# Designing a minibinder for molybdopterin synthase catalytic subunit 1

A site made of strands, helices and loops sets a binder a mixed chemical problem. On molybdopterin synthase catalytic subunit 1 from Actinomycetes, backbone groups, nonpolar side chains and charges of both signs lie close together. Covering them displaces water, and the binder has to make up for the interactions that are lost.

The target sequence, which may be one domain of the protein: MEEITIAAVRETPLSVDEVLDAVTDERAGGTAVFIGTVRDHDHGRDVAALAYSAHPTVEAQLRVIMEKVLSDTSAPGRPVLRMAAVHRVGQLGIGDKAVVVAAAAAHRQEAFEACRRLIDDLKAQVPIWKHQSFEDGADEWVGESGAP

The starting design, a 66-residue minibinder: LIVEEFDDNGNRYVADLDDYQQDEDPDFVWVRFIVYDPDGRGSGEELFQMAREDLREHVEEERRRR

Structure prediction before any mutation:
């Protein structure tokens, strides 16, 4: 689908510029991008390291999520034109970008809605989970979706 | 001029409407929202492109409310 320009999971640092370039369209009247970063605290504890892992179907499921967001937020005469999403997996440190998503639309309202819907739906549904190591030496697994 | 918005999952989006960046296209600007998760911790940022005229109107509307 030409509107979905990136639907990827990667083990390397993410590029905001790559994602913004991928959603550039001369018909766009508005663009939004969301950048998710690794925090230094979670549940009142200092985070030392974070690892993301993904189910093998993750990119297929990401595309399904993006197709639904595109359909739900695009309107006659007010199309969502481009969408891109990339999630990083592997070992991440504090301040690293874990996810970058973007949407461009003919009008700014649809771009805004698409971008916020995409990050919300991605976090709720994509089979990616994180394993957090804390400075006190404890570990735990936290799902971004219903995955184990 | 600080504004905040919430999404359906309880994430809070906070921007200073006076702290925008000029786009390469002179008709557009970028507004930066700091995004806080439901626990109140920063989880990322959103950069939102809008027409300069639209930002000016939004700022005027917010100031009338206050």
């Amino acid at each position: 689908m030409e509107e979905i320009t990136i639907a990827a999971v990667r083990e390397t640092p993410l590029s905001v510029d790559e994602v913004l370039d991928a959603v550039t369209d001369e018909r766009a009247g508005g663009t939004a991008v969301f950048i998710g970063t690794v925090r230094d605290h979670d549940h009142g504890r200092d985070v030392a390291a974070l690892a993301y892992s993904a189910h093998p179907t993750v990119e297929a499921q990401l595309r399904v999520i993006m197709e639904k967001v595109l359909s739900d937020t695009s309107a006659p005469g007010r199309p969502v034109l481009r969408m891109a999403a990339v999630h990083r997996v592997g070992q991440l440190g504090i301040g690293d970008k874990a996810v970058v998503v973007a949407a461009a639309a003919a009008h700014r309202q649809e771009a805004f809605e698409a971008c916020r819907r995409l990050i919300d739906d991605l976090k709720a549904q994509v089979p990616i989970w994180k394993h957090q190591s804390f400075e006190d030496g404890a570990d735990e697994w936290v799902g971004e979706s219903g995955a184990p | 001029l600080i504004v905040e918005e919430f999404d359906d999952n309880g994430n809070r989006y906070v921007a200073d409407l006076d702290d925008y960046q000029q786009d390469e296209d002179p008709d557009f600007v970028w507004v930066r929202f700091i995004v806080y998760d439901p626990d109140g911790r920063g989880s990322g940022e959103e950069l939102f492109q809008m027409a300069r005229e639209d930002l000016r109107e939004h700022v005027e509307e917010e100031r009338r409310r206050r």

All structures here are generated by a model, and the effects on binding are computed from them rather than measured. Each mutant is made from the current lead and compared with it, beginning with the starting design.

1. What does V35W do in the binder's third strand? It is predicted to weaken binding. Val35 rests against target Phe34, whereas the tryptophan mutant cannot be placed reliably on the target. The larger side chain may fit poorly in the space that valine fills.

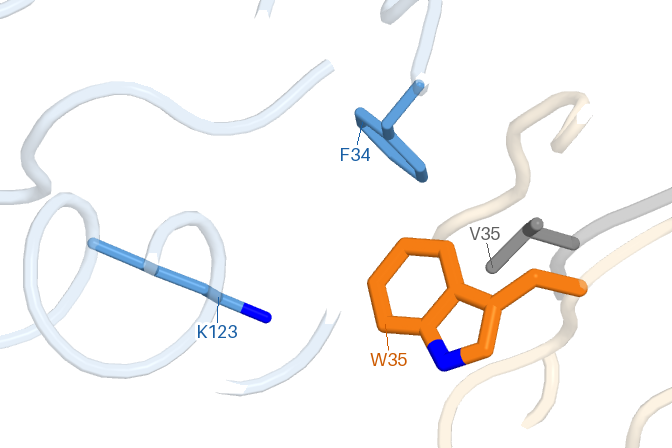
V35W is shown with target Phe34 and Lys123, with the old side chain in gray, the new one in orange and target residues in blue. Throughout, dashed lines are the polar contacts of just the one model drawn; the text follows the consensus of the predictions, so the two can differ.

2. How does M50R, in the binder's fourth strand, fare? This mutation is predicted to weaken binding greatly. Met50 only grazes target Arg108, and the mutant has no dependable bound structure. Repulsion between the two arginines is a plausible cause.

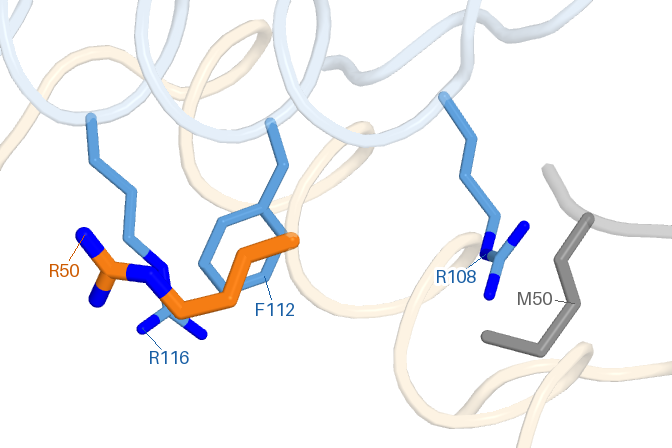
M50R is overlaid on the current lead's pose, beside target Arg108, Phe112 and Arg116.

3. What follows from L47I on the same strand? The swap is predicted to weaken binding. Leu47 forms a backbone hydrogen bond with target Val33 and lies against both Val33 and Ile35. With isoleucine, the binder's placement becomes uncertain, perhaps because branching next to the backbone disturbs the fit between the strands.

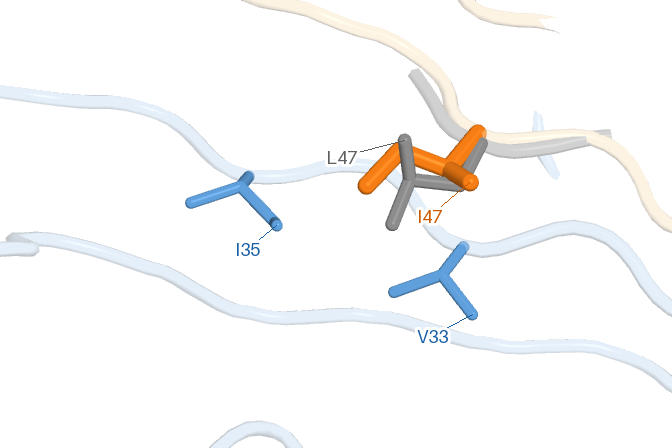
L47I appears with target Val33 and Ile35.

4. What happens with V35L in the third strand? Leucine is predicted to weaken binding. Valine's contact with target Phe34 gives way to an uncertain arrangement. Both side chains are nonpolar, so size or shape is the likelier problem.

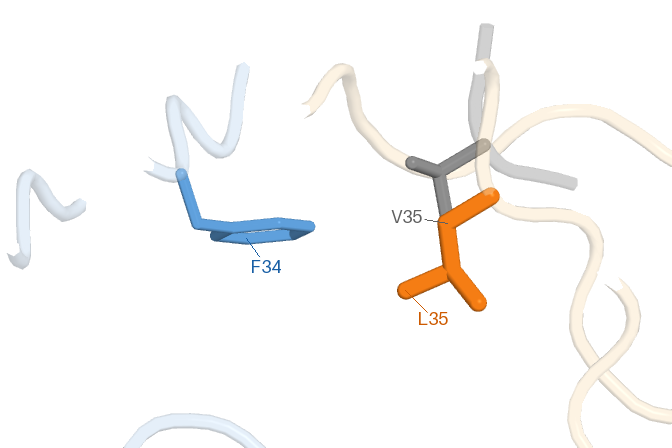
V35L is drawn beside target Phe34.

5. How does N9D, in a binder loop, affect binding? It is predicted to weaken binding sharply. Asn9 sits just within reach of target Asp120, and the mutant yields no trustworthy complex. The shape hardly changes, which suggests that the new negative charge repels Asp120.

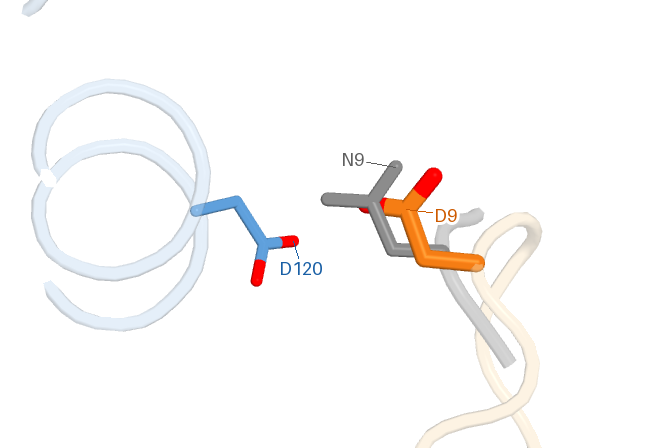
N9D is superimposed on the current lead's pose, near target Asp120.

6. What does Q49R do in the fourth strand? It is predicted to strengthen binding greatly, and this mutant becomes the current lead. Arg49 keeps the backbone hydrogen bond and packing with target Thr31, but drops glutamine's additional hydrogen bond to it. Elsewhere, binder Phe28 settles against target Gly29, and Met50 takes over from Phe48 against target Arg108. Arginine gains no partner of its own, so the benefit may come from this shift in fit.

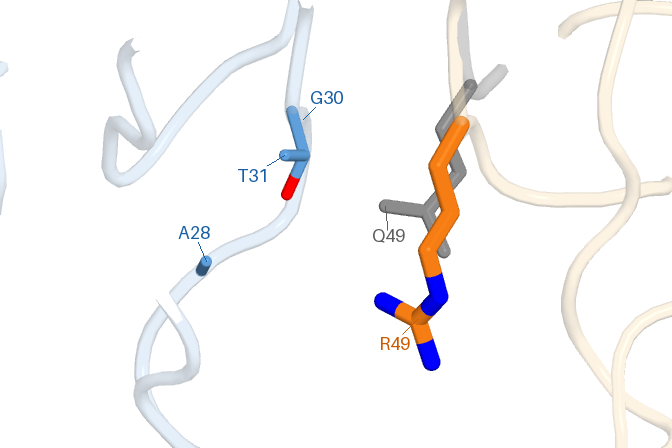
Q49R is shown with target Ala28, Gly30 and Thr31.

7. With Arg49 carried forward, what is the effect of L47K? Predicted binding is essentially unchanged, so the current lead keeps leucine. Lysine loses the packing against target Val33 but preserves the backbone hydrogen bond. The backbone therefore seems to matter more here than a nonpolar side chain. Unlike isoleucine, neither residue branches next to the backbone.

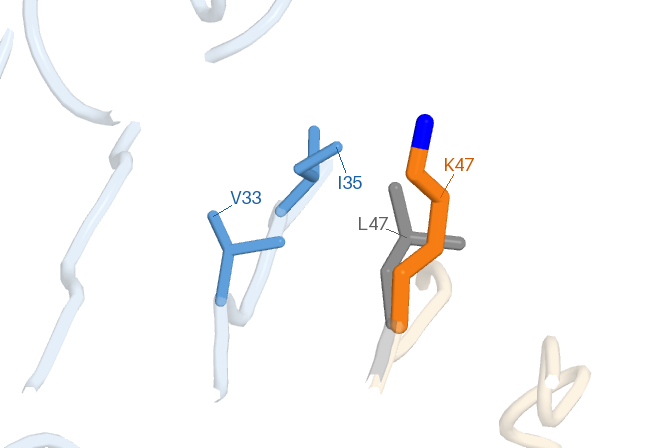
L47K is drawn with target Val33 and Ile35.

8. How does E5F fare in the binder's first strand? The mutation is predicted to weaken binding severely. Glu5 forms a salt bridge with target Arg116, while Phe5 leans on target Phe112. Binder Tyr13 also gains contact with Phe112, and Glu46 trades its packing and salt bridge with Arg116 for contact with target Ala32 and Phe112. The added packing apparently cannot repay the loss of both salt bridges, especially with charged Glu46 now beside nonpolar groups.

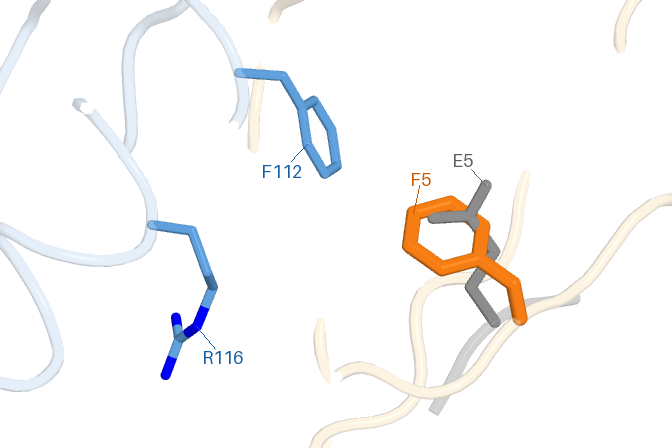
E5F appears beside target Phe112 and Arg116.

9. What comes of E45A in the fourth strand? Alanine is predicted to weaken binding by a wide margin. Glu45 lies against target Ile35 and hydrogen-bonds to it backbone to backbone, but the mutant has no reliable placement. Alanine could form the same bond, so the loss probably involves the side chain's packing or charge.

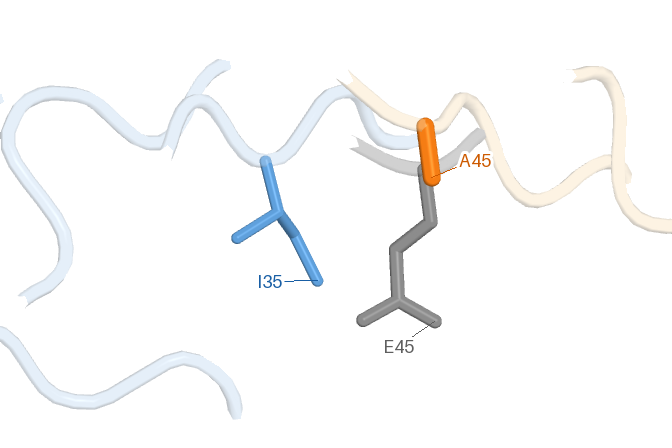
E45A is shown next to target Ile35.

10. What about A51P, farther along that strand? It is predicted to leave binding about the same and is not carried forward. Alanine and proline both merely brush target Gly29. Proline often disrupts strands, but this peripheral position seems to tolerate it.

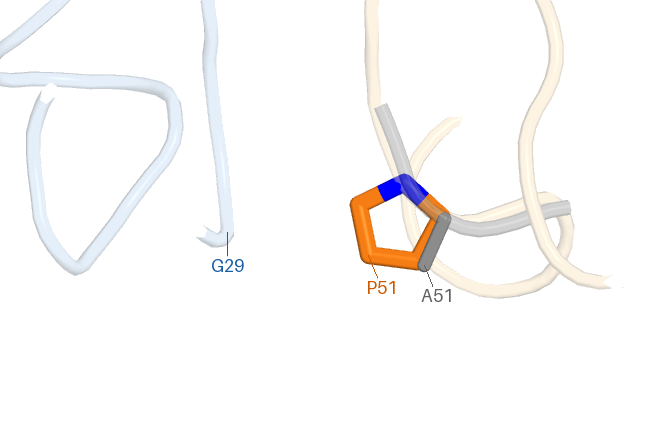
A51P is drawn near target Gly29.

11. How does the fourth strand respond to G44L? This change is predicted to weaken binding greatly. Gly44 makes light contact with target Ile35, Gly36 and Thr37, and the mutant's bound position is unclear. Glycine probably permits a close approach that leaves no room for leucine.

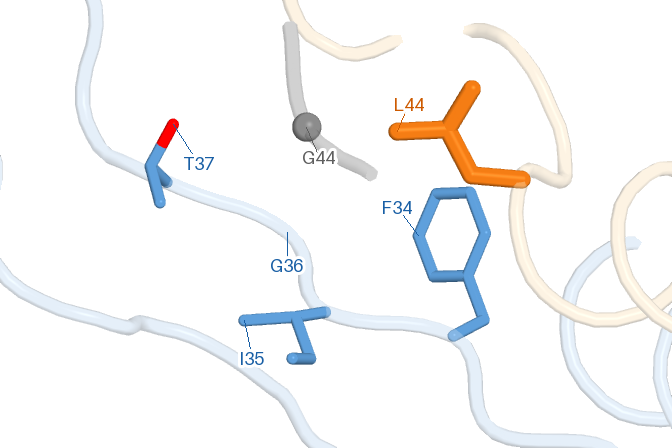
G44L is laid over the current lead's pose, with target Phe34, Ile35, Gly36 and Thr37.

12. What does S43Y do one position earlier? Tyrosine is predicted to weaken binding. Ser43 shares a backbone hydrogen bond with target Thr37, whereas Tyr43 scarcely reaches that residue. The bulky ring may pull this end of the strand away from its partner.

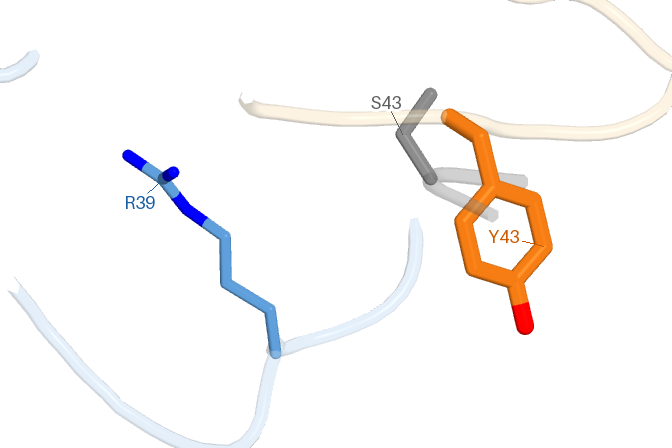
S43Y appears with target Arg39.

13. What is the effect of D37S in the binder's third strand? It is predicted to weaken binding. The salt bridge from Asp37 to target Arg39 becomes a hydrogen bond from serine, and binder Ser43 gains contact with the same arginine. These neutral contacts appear to be worth less than the charge pair.

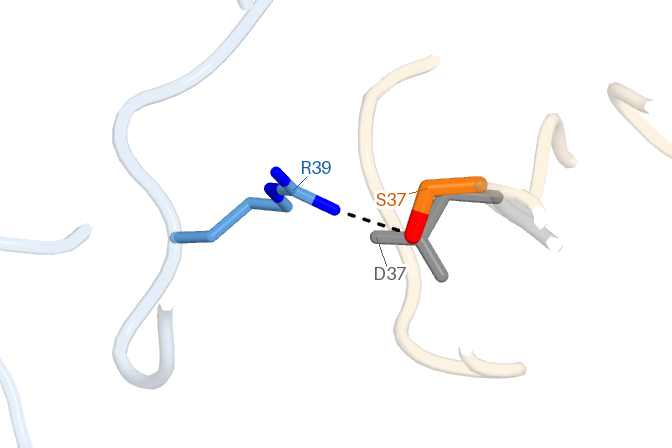
D37S is shown beside target Arg39.

14. How does S43A fare in the fourth strand? Predicted binding holds steady, and the current lead keeps serine. Ala43 retains the backbone hydrogen bond with target Thr37, while binder Glu46 picks up contact with target Phe34. Together with S43Y, this suggests that small size matters more than the hydroxyl group.

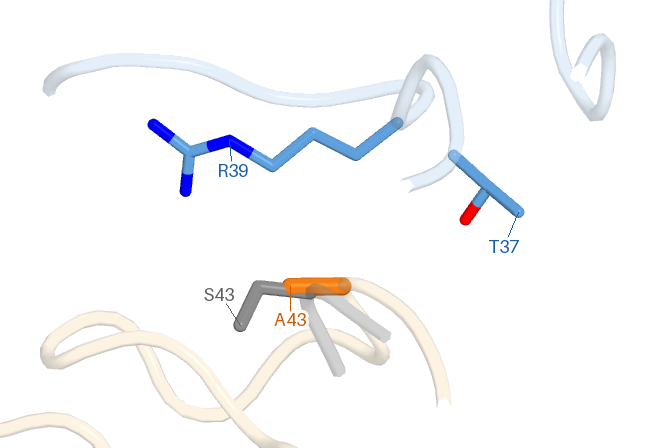
S43A is drawn with target Thr37 and Arg39.

15. What does V35W do now that Arg49 is present? Here it is predicted to weaken binding sharply. Trp35 keeps valine's contact with target Phe34 and also reaches Lys123. However, binder Asp37 loses its salt bridge with target Arg39, and binder Phe28 and Arg41 part from target Gly29 and His41, respectively. Making room for the ring seems to unsettle other parts of the interface.

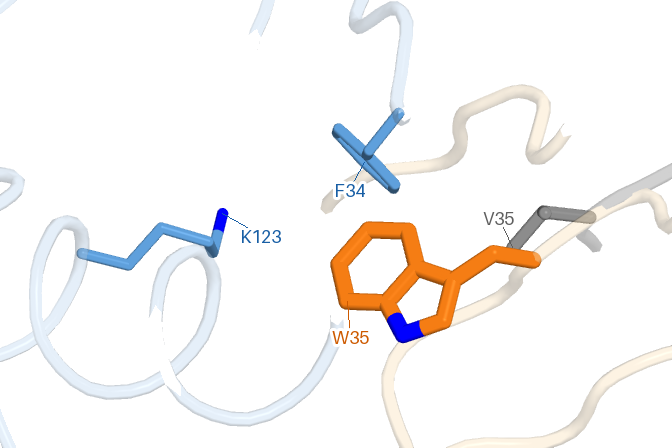
V35W appears with target Phe34 and Lys123.

16. What follows from E46M in the fourth strand? Methionine is predicted to strengthen binding greatly, making this mutant the current lead. Glu46 lies along target Arg116 and forms a salt bridge with it. Met46 still touches Arg116 and also nestles among target Ala32, Phe34, Phe112 and Cys115. Binder Asp7 replaces Glu5 as a salt-bridge partner for Arg116, Asn11 gains a hydrogen bond to target Asp120, and Arg41 leaves target His41. A flexible, nonpolar side chain probably suits this hydrophobic patch better, with another acid available to pair with the arginine.

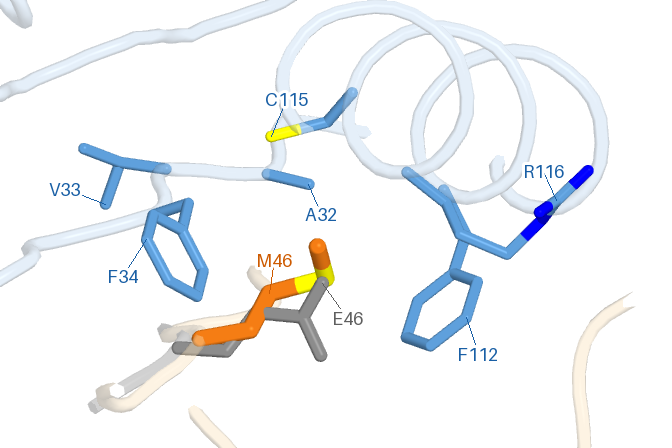
E46M is shown with target Ala32, Val33, Phe34, Phe112, Cys115 and Arg116.

The best design overall carries Q49R and E46M. Its interface is modelled with confidence, and it is predicted to bind far more strongly than the starting design.

Its sequence: LIVEEFDDNGNRYVADLDDYQQDEDPDFVWVRFIVYDPDGRGSGEMLFRMAREDLREHVEEERRRR

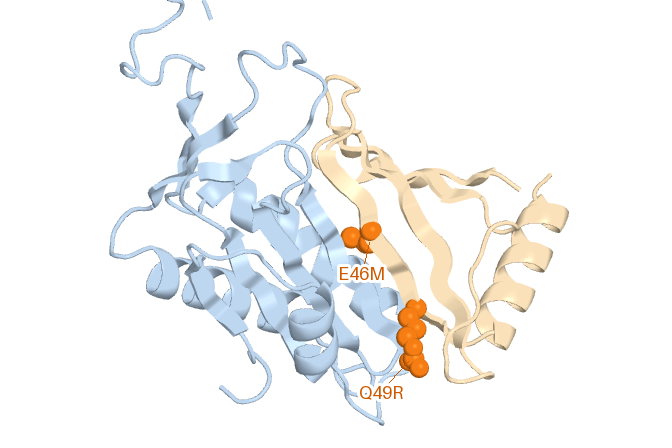
The final complex is shown with the target in pale blue, the binder in pale orange and the side chains that differ from the start as orange spheres.

The predictions favor a binder whose fourth strand pairs with the target's strand, through backbone hydrogen bonds from Glu45, Leu47 and Arg49 to target Ile35, Val33 and Thr31. Along that binder strand they prefer a small residue at 43, glycine at 44, glutamate over alanine at 45, leucine or lysine at 47 and arginine at 49. They also favor nonpolar cover for target Phe34 and Phe112, supplied by binder Met46 with help from Tyr13, Phe33, Val35 and Phe48.

Around this core, the favored design pairs binder Asp7 with target Arg116 and Asp54 with target Arg108, and offers neutral Asn9 and Asn11 to target Asp120. Aspartate is preferred to serine at binder position 37, although its salt bridge is absent from the final model. On the binder, the predictions argue against extra bulk at 35, 43 or 44, isoleucine at 47, a negative charge at 9, a positive charge at 50, and packing that leaves target Arg116 without an acidic partner.